Q: The target is an MPN domain-containing protein from Methanocorpusculaceae, possibly just one domain of it: MSLKNTADIDKPREKLIAKGPGCLELEELVAAIIGRGIPGCDAVQIGKKVGKILMSKTYETEVADLCGVNGMGEAKACQIIAALELARRFPPPVHRFAVIHKAEDVLPFVHQYRYDTQENVISVTLSGAHEVLKVRLITKGLVNDSQIHPREVFAGAILDRAAAMILIHNHPSGNLHPSKQDLKITKEMQAAGELLGIKLLDHLIIGPTEGFYSIVDEE

The starting design is a 66-residue minibinder: MRLDAEIPPAVRARLSPADRREIDAATRDFNRGRISQSAYEAIYHRLAGPGTPIEFYVMVDPADLR

Folding the sequences together gives this model.
């Protein structure tokens, strides 16, 4: 056993490698960037002071703001400012709304359920402009009246402030014809949607092969 | 296009601290492509309950915009 290994895994850079950057607190991120502290003030302690400045000044932080911190020279301050600029140039992906022109435009989002051995019910909520708001796995497993109720299906749609919704479920057998239960559920969800102002545009059935059955179009 | 997962605040709030850490880690792994959607769904239902809906939203890679 080695106490060295235990101490090393707690250090910010070693923690970043072992557990990923998302596990680091702000002061630990700063410590990982600057590397080491000074006698009497370790890098995490310096990171706490730098972190307060970063929280206050955000993207307006300058080298001079950081150099006043004990243990922060011009080189370490430049490292922090450069890191902020890198993050600004490479922002994380942004959420964009996919627009639906026809019900089957949602099928790429549910493709993986075609091969599931259980029946799944998925909802796709839409804005008034038919932008996709959320894709929800509502149930996994047996589909019937006692397991699928309008309150369960529409709860999320209400929170999304959706104007419309598309339902999808899969038939593992590959038979795309709706059961009596599928038709009953569709009718119930249509009625609930009319009452709530969240129109059910379609209920699609998919299977292991490409293709679909539109209950609303065919029935 | 791809799906990212998001844990509803109400679902996250009723989990223990340990379960919150586990579901957060699973969500990050799924969003980074490290585990499959079916694997994520199994973890989610184990922690939050099999009747708890799972929410996804569409992500567009900035490189695909014109």
């Amino acid at each position: 056993m080695s106490l060295k290994n235990t101490a090393d895994i707690d250090k910010p850079r070693e923690k970043l490698i072992a557990k990923g950057p998302g596990c680091l607190e702000l002061e630990e991120l700063v410590a990982a960037i600057i590397g080491r502290g000074i006698p009497g003030c370790d890098a995490v302690q310096i990171g706490k002071k730098v972190g307060k400045i970063l929280m206050s000044k955000t993207y307006e932080t300058e080298v001079a703001d950081l150099c006043g911190v004990n243990g922060m020279g011009e080189a370490k301050a430049c490292q922090i400012i450069a890191a902020l600029e890198l993050a600004r140039r490479f922002p994380p992906p942004v959420h964009r709304f996919a627009v639906i022109h026809k019900a089957e435009d949602v099928l790429p989002f549910v493709h993986q359920y075609r091969y599931d051995t259980q029946e799944n019910v998925i909802s796709v909520t839409l804005s008034g402009a038919h932008e996709v708001l959320k894709v929800r796995l509502i149930t996994k497993g047996l589909v019937n009246d006692s397991q699928i109720h309008p309150r369960e299906v529409f709860a999320g749609a209400i929170l999304d402030r959706a104007a419309a919704m598309i339902l999808i479920h899969n038939h593992p057998s590959g038979n795309l014809h709706p059961s009596k239960q599928d038709l009953k559920i569709t009718k119930e969800m249509q009625a609930a949607g009319e009452l709530l102002g969240i129109k059910l545009l379609d209920h699609l059935i998919i299977g292991p092969t490409e293709g679909f059955y539109s209950i609303v179009d065919e029935e | 296009m791809r799906l990212d997962a998001e844990i509803p605040p109400a679902v996250r709030a009723r989990l223990s601290p340990a379960d919150r850490r586990e579901i957060d880690a699973a969500t990050r792994d799924f969003n980074r492509g490290r585990i499959s959607q079916s694997a994520y769904e199994a973890i989610y239902h184990r922690l939050a309950g099999p009747g708890t809906p799972i929410e996804f939203y569409v992500m567009v890679d900035p490189a695909d915009l014109r």

How does it sit?

A: Every structure and binding outcome here is a prediction, with no measurement behind it. The binder's second strand pairs with a target strand, I54 and F56 making backbone hydrogen bonds to target L137 and V135. Binder E55 forms salt bridges with target K134 and R136. From the third helix, Q37 and E41 reach target Y113, while binder M1, L3 and V58 rest against target F109. The binder's tail runs along target P93 to R96.

Q: The first variant is T27I/S38A/F56Y. Binder T27 and S38 have no steady target contact, while F56 pairs with and packs against target V135. How does binding change?

A: Predicted binding improves, so this becomes the parent, the design that further edits build on. Y56 keeps the same contacts, I27 and A38 make none, and binder P62 leaves target P93. The contacts don't explain the gain.

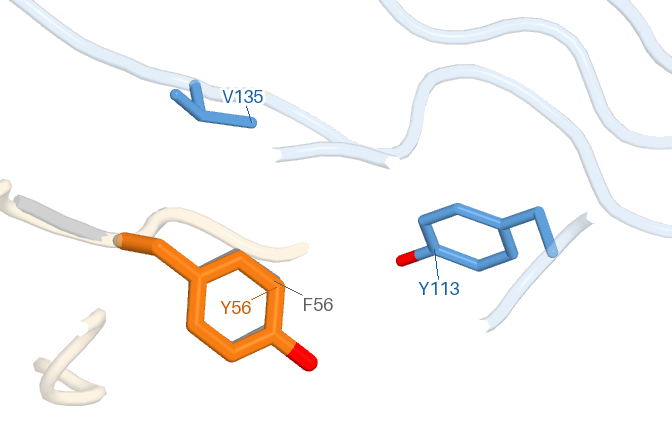
F56Y near target Y113 and V135, with the old binder overlaid on the new pose, the old side chain gray, the new one orange and target residues blue. Only one of the repeated predictions is pictured each time, with dashes for its possible hydrogen bonds; the description keeps to bonds found in a majority of the models.

Q: Would skipping E6Q/P53K/V58F/P62K mean missing a better binder? Binder V58 touches target F109, P53 grazes L137 and I138, and E6 and P62 hold no steady contact.

A: No, predicted binding falls sharply, and the variant has no reliable pose. Phenylalanine might crowd F109, or the lysines might be repelled by this basic surface, but the edits can't be separated.

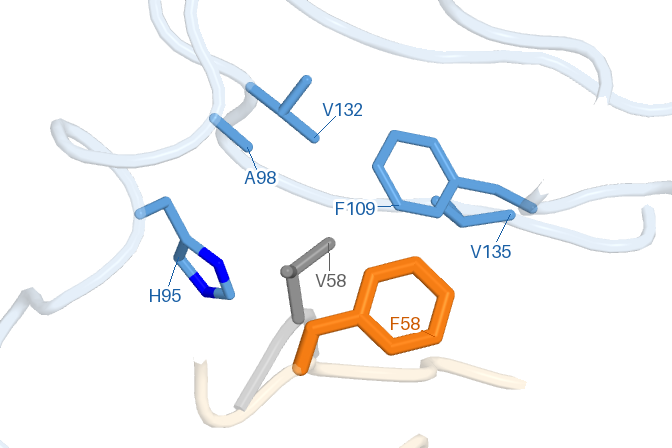
V58F overlaid on the parent's pose, with target H95, A98, F109, V132 and V135.

Q: Is E41M an improvement? Binder E41 hydrogen-bonds to target Y113, packs against Y113 and L137, and forms a salt bridge with K140.

A: No, it's a large step backward in the prediction, leaving no trustworthy pose. Methionine is about as long as glutamate but uncharged, which suggests that the carboxylate helps anchor the binder.

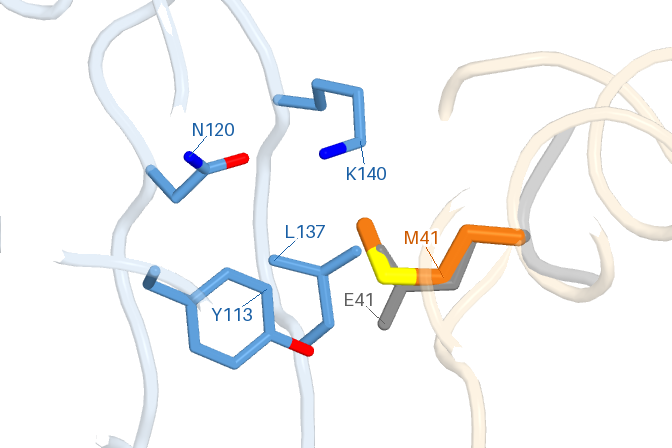
E41M overlaid on the parent's pose, with target Y113, N120, L137 and K140.

Q: Characterise R12K/I27A/N31D/E41D. Of these binder residues, only E41 steadily touches the target, at Y113, L137 and K140.

A: Unfavourable: modelled binding suffers. D41 keeps the hydrogen bond to Y113 but loses the packing and the salt bridge, and the other new residues make no steady contact. Aspartate's shorter reach is a plausible cause, though this variant doesn't isolate it.

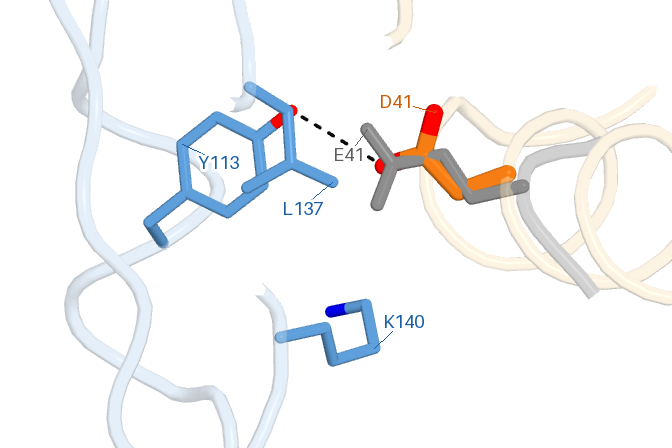
E41D with target Y113, L137 and K140.

Q: What happens with P53V? Binder P53, in the loop before the pairing strand, only brushes target L137 and I138.

A: Binding is predicted to improve, and V53 is carried forward. It packs against target R136 and I138, and binder V58 gains contact with target V132. Valine is branched, nonpolar and comfortable in an extended backbone, so it probably helps the strand settle against its partner.

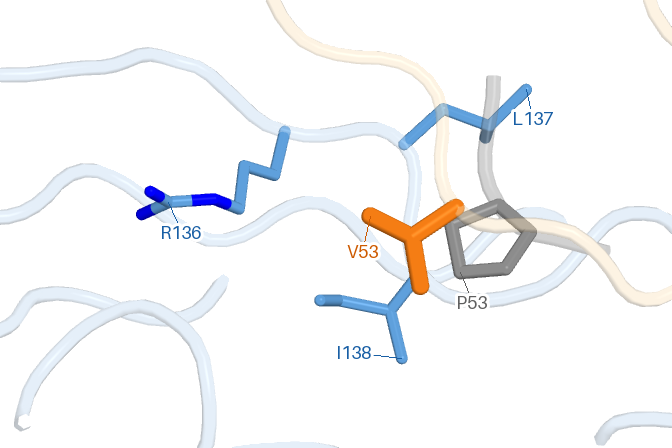
P53V with target R136, L137 and I138.

Q: Would swapping the parent for I54V/E55D/L65Y help? Binder I54 pairs with target L137, E55 bridges K134 and R136, and L65 lies against R96.

A: No, it's a predicted setback. V54 and Y65 keep their positions' contacts, while D55 holds R136 but loses K134. The shorter acid may be unable to span the basic pair, although the other edits could contribute.

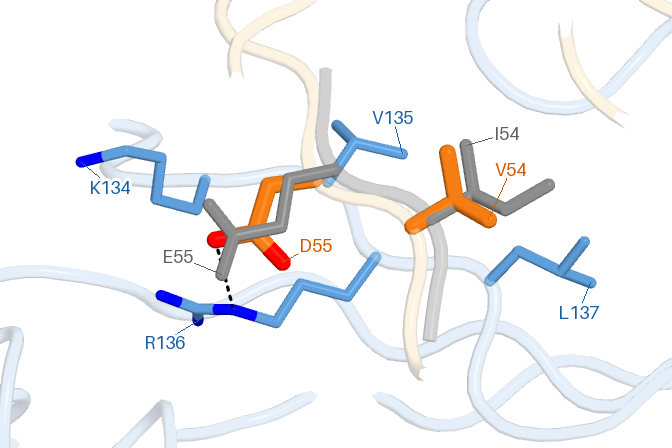
I54V and E55D with target K134, V135, R136 and L137.

Q: How does R2Y/E41M change binding? Binder R2 skims target P93, and E41 engages Y113, L137 and K140.

A: It erodes predicted binding severely. Y2 also just skims P93. M41 still packs against Y113 and L137, but the hydrogen bond and salt bridge are gone. Together with the result for E41M alone, this suggests that packing can't replace those polar contacts.

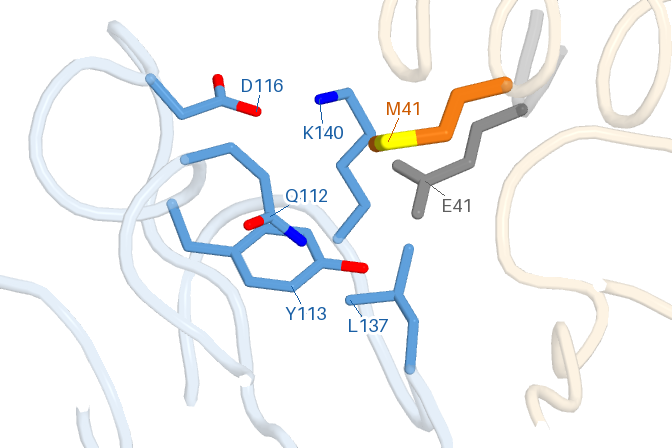
E41M with target Q112, Y113, D116, L137 and K140.

Q: Would I miss a better binder by dropping A10E/Q37F/E41Q/Y56F? Binder A10 has no steady contact, Q37 touches target Q112 and hydrogen-bonds to Y113, E41 links Y113, L137 and K140, and Y56 pairs with V135.

A: No, computed binding declines steeply. F37 still touches Q112 but loses the hydrogen bond, and Q41 retains only its bond to Y113. E10 and F56 leave their positions' contacts unchanged. Glutamine has glutamate's reach without its charge, so losing K140 is a likely part of the cost.

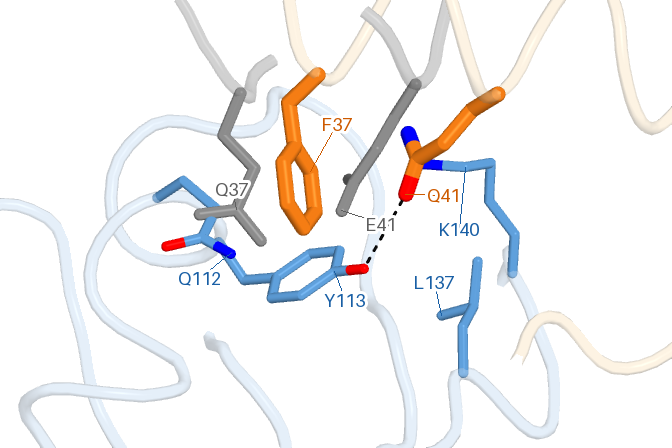
E41Q and Q37F with target Q112, Y113, L137 and K140.

Q: Is E41D alone an improvement? It shortens the binder glutamate that contacts target Y113, L137 and K140.

A: No, it's predicted to be a step backward, though a smaller one than methionine. D41 hydrogen-bonds to target Q112 and Y113, but loses the packing and the K140 salt bridge. The site appears to need length as well as charge.

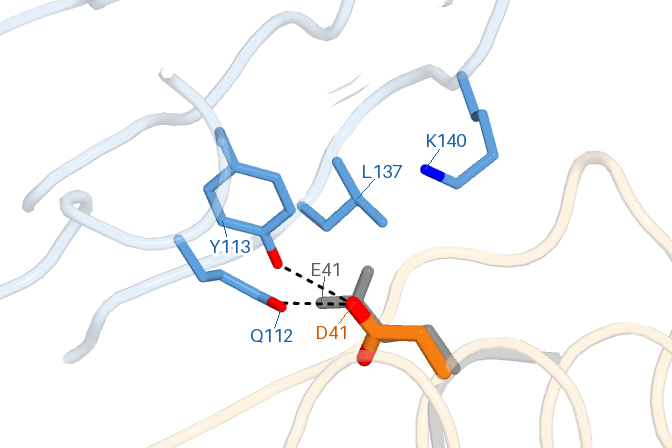
E41D with target Q112, Y113, L137 and K140.

Q: What is the effect of M1S/H45L/D64E? Binder M1 rests on target A98 and F109, H45 grazes L137 and K140, and D64 has no steady partner.

A: Neutral: predicted binding is about the same, and the parent stays. S1 only brushes F109, L45 packs against K140, and E64 makes no steady contact. These contacts may matter little, or a loss and a gain may cancel.

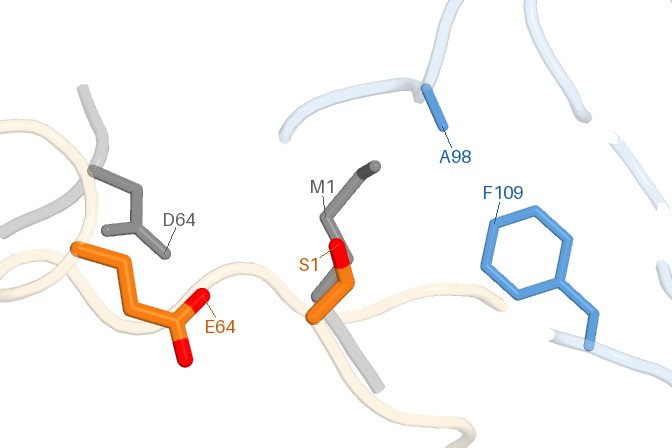
M1S and D64E with target A98 and F109.

Q: What if we go with E41Y/E55Y? Binder E41 bridges to target K140 and contacts Y113 and L137, while E55 bridges to K134 and R136.

A: Modelled binding gets much weaker, and no dependable pose emerges. Bulky neutral rings replace the acids facing these basic residues, which probably costs both charge pairing and fit.

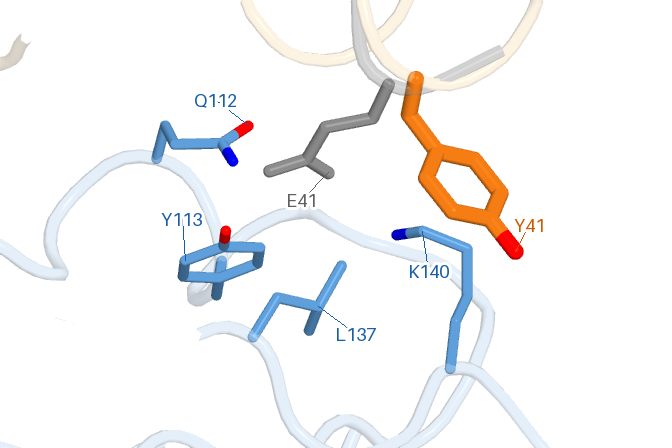
E41Y overlaid on the parent's pose, with target Q112, Y113, L137 and K140.

Q: Would M1S/Y57R improve on the parent? Binder M1 contacts target A98 and F109, and Y57 packs against H95.

A: Yes, it's a predicted improvement and becomes the parent. S1 barely reaches F109, and R57 only grazes target H95 and K134, so the contacts don't account for the gain. M1S also appeared in a neutral variant, which hints at Y57R, but neither edit is tested alone.

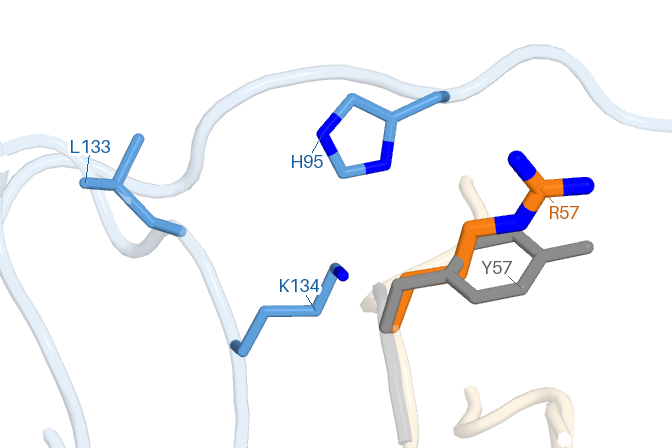
Y57R with target H95, L133 and K134.

Q: How does A38D/V53P/M59P/R66Q affect binding? Binder V53 packs against target R136 and I138, M59 lies along P93, V94 and H95, and A38 and R66 have no steady contacts.

A: It erodes predicted binding. The pose shifts, bringing binder E6 against target K134. D38 sits near the like charge of target D116, P53 only brushes L137 and I138, and P59 and Q66 hold no steady contact. Undoing the helpful valine probably costs something, as may the repulsion and a proline within the strand.

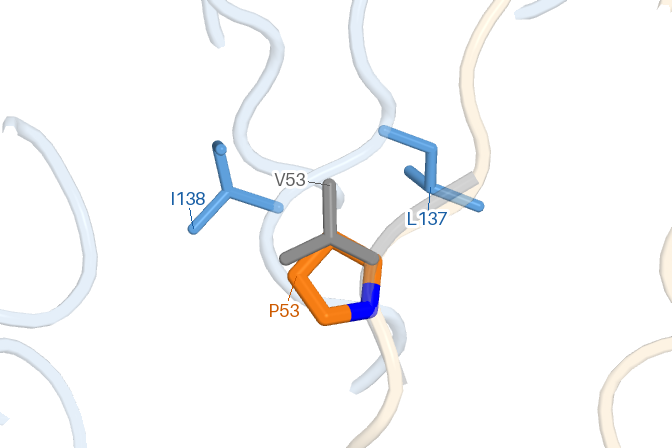
V53P with target L137 and I138, the old binder overlaid on the new pose.

Q: Would leaving out L47A/M59V/A63E/L65D mean missing a better binder? Binder M59 touches target P93 to H95, L65 touches R96, and L47 and A63 have no steady contact.

A: Yes, keep it; it's expected to bind better and is the new parent. None of the new residues steadily touches the target. Elsewhere, binder V60 gains target F97, E55 packs against K134 while nearing acidic D160, and E41 loses its packing on L137. The strand may seat differently, or the added acids may suit a basic surface, but no single edit can be credited.

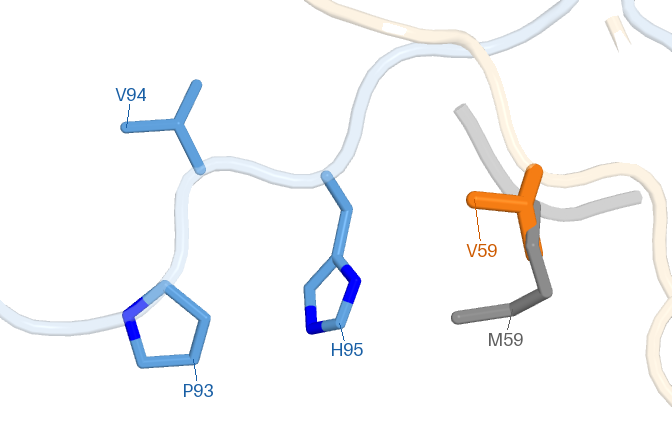
M59V with target P93, V94 and H95.

Q: Is Y56E an improvement? Binder Y56 pairs with target V135 through its backbone and also packs against it.

A: No, the prediction is far worse, with no credible pose. Phenylalanine and tyrosine both pack here, whereas glutamate would put a charge against nonpolar valine, probably destabilising the strand pairing.

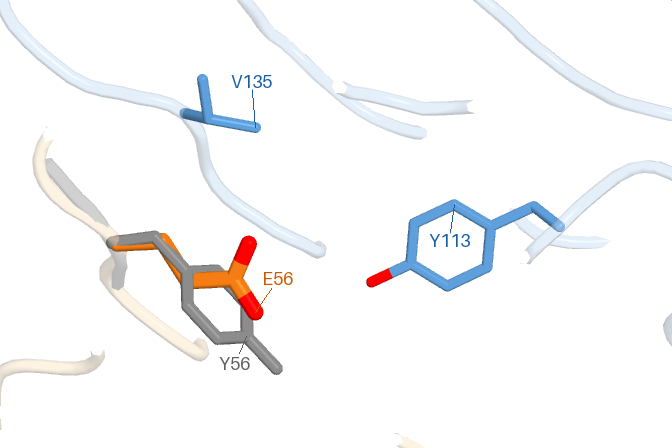
Y56E overlaid on the parent's pose, with target Y113 and V135.

Q: Characterise E41R/I54L. Binder E41 holds target Y113 and K140, and I54 both pairs with and packs against L137.

A: Strongly unfavourable in the prediction. R41 packs against target Q112 and Y113, hydrogen-bonds to Q112 and forms a salt bridge with D116, but sits near the positive K140. L54 keeps the backbone bond without the packing, and binder Y56 stops packing against target V135. The new salt bridge apparently can't offset the charge reversal and the looser strand.

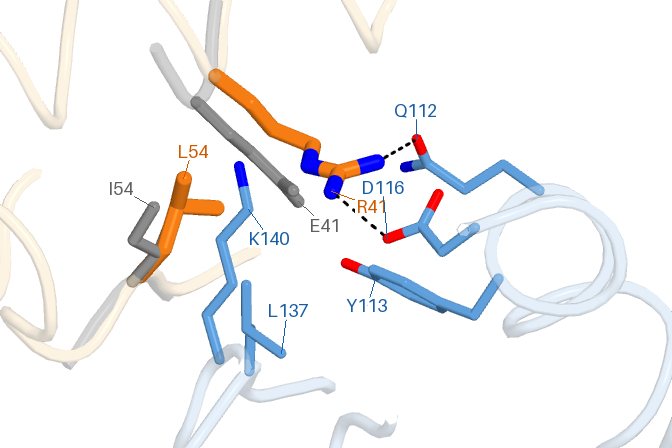
E41R and I54L with target Q112, Y113, D116, L137 and K140.

Q: What happens with E55N/P62I? Binder E55 packs against and bridges target K134 and R136, close to D160, while P62 grazes R96.

A: Predicted binding gets weaker. N55 hydrogen-bonds to and packs against R136, and I62 touches target V94. The salt bridges are gone, and they seem to be worth more than any relief from D160, though the edits aren't separated.

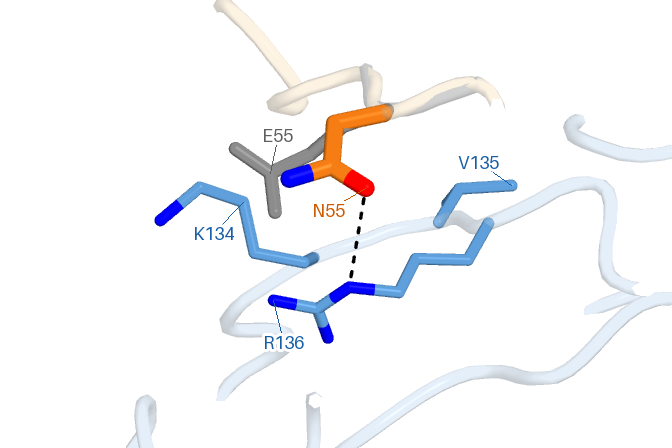
E55N with target K134, V135 and R136.

Q: Which design comes out best overall?

A: The one carrying M1S/T27I/S38A/L47A/P53V/F56Y/Y57R/M59V/A63E/L65D. It has a confidently modelled interface and is predicted to bind far better than the start: SRLDAEIPPAVRARLSPADRREIDAAIRDFNRGRISQAAYEAIYHRAAGPGTVIEYRVVVDPEDDR

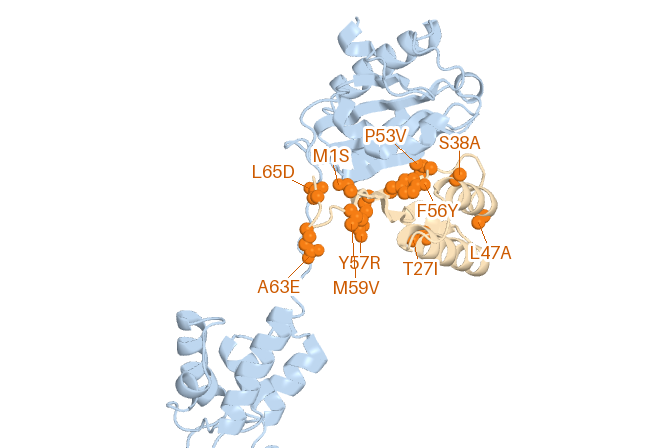
The final complex, with the target pale blue, the binder pale orange and side chains that differ from the start as orange spheres.

Q: What does this target want from a binder?

A: The predictions favor a strand paired with target V135 and L137, with valine at binder position 53, isoleucine at 54 and an aromatic ring at 56. They favor glutamate at 41, long enough to join target Y113 and K140, and at 55, facing K134 and R136. Every variant replacing either glutamate fares worse, though only position 41 is tested alone. Around this core, binder Q37 hydrogen-bonds to Y113, nonpolar L3 and V58 cover F109, and V60 lies along R96 to A98. The side-chain packing of the starting residues at 1, 57, 59 and 65 appears dispensable.

The predictions argue against shortening, neutralising or reversing those glutamates, putting proline at 53, or placing an acid at 56 against the target's nonpolar V135.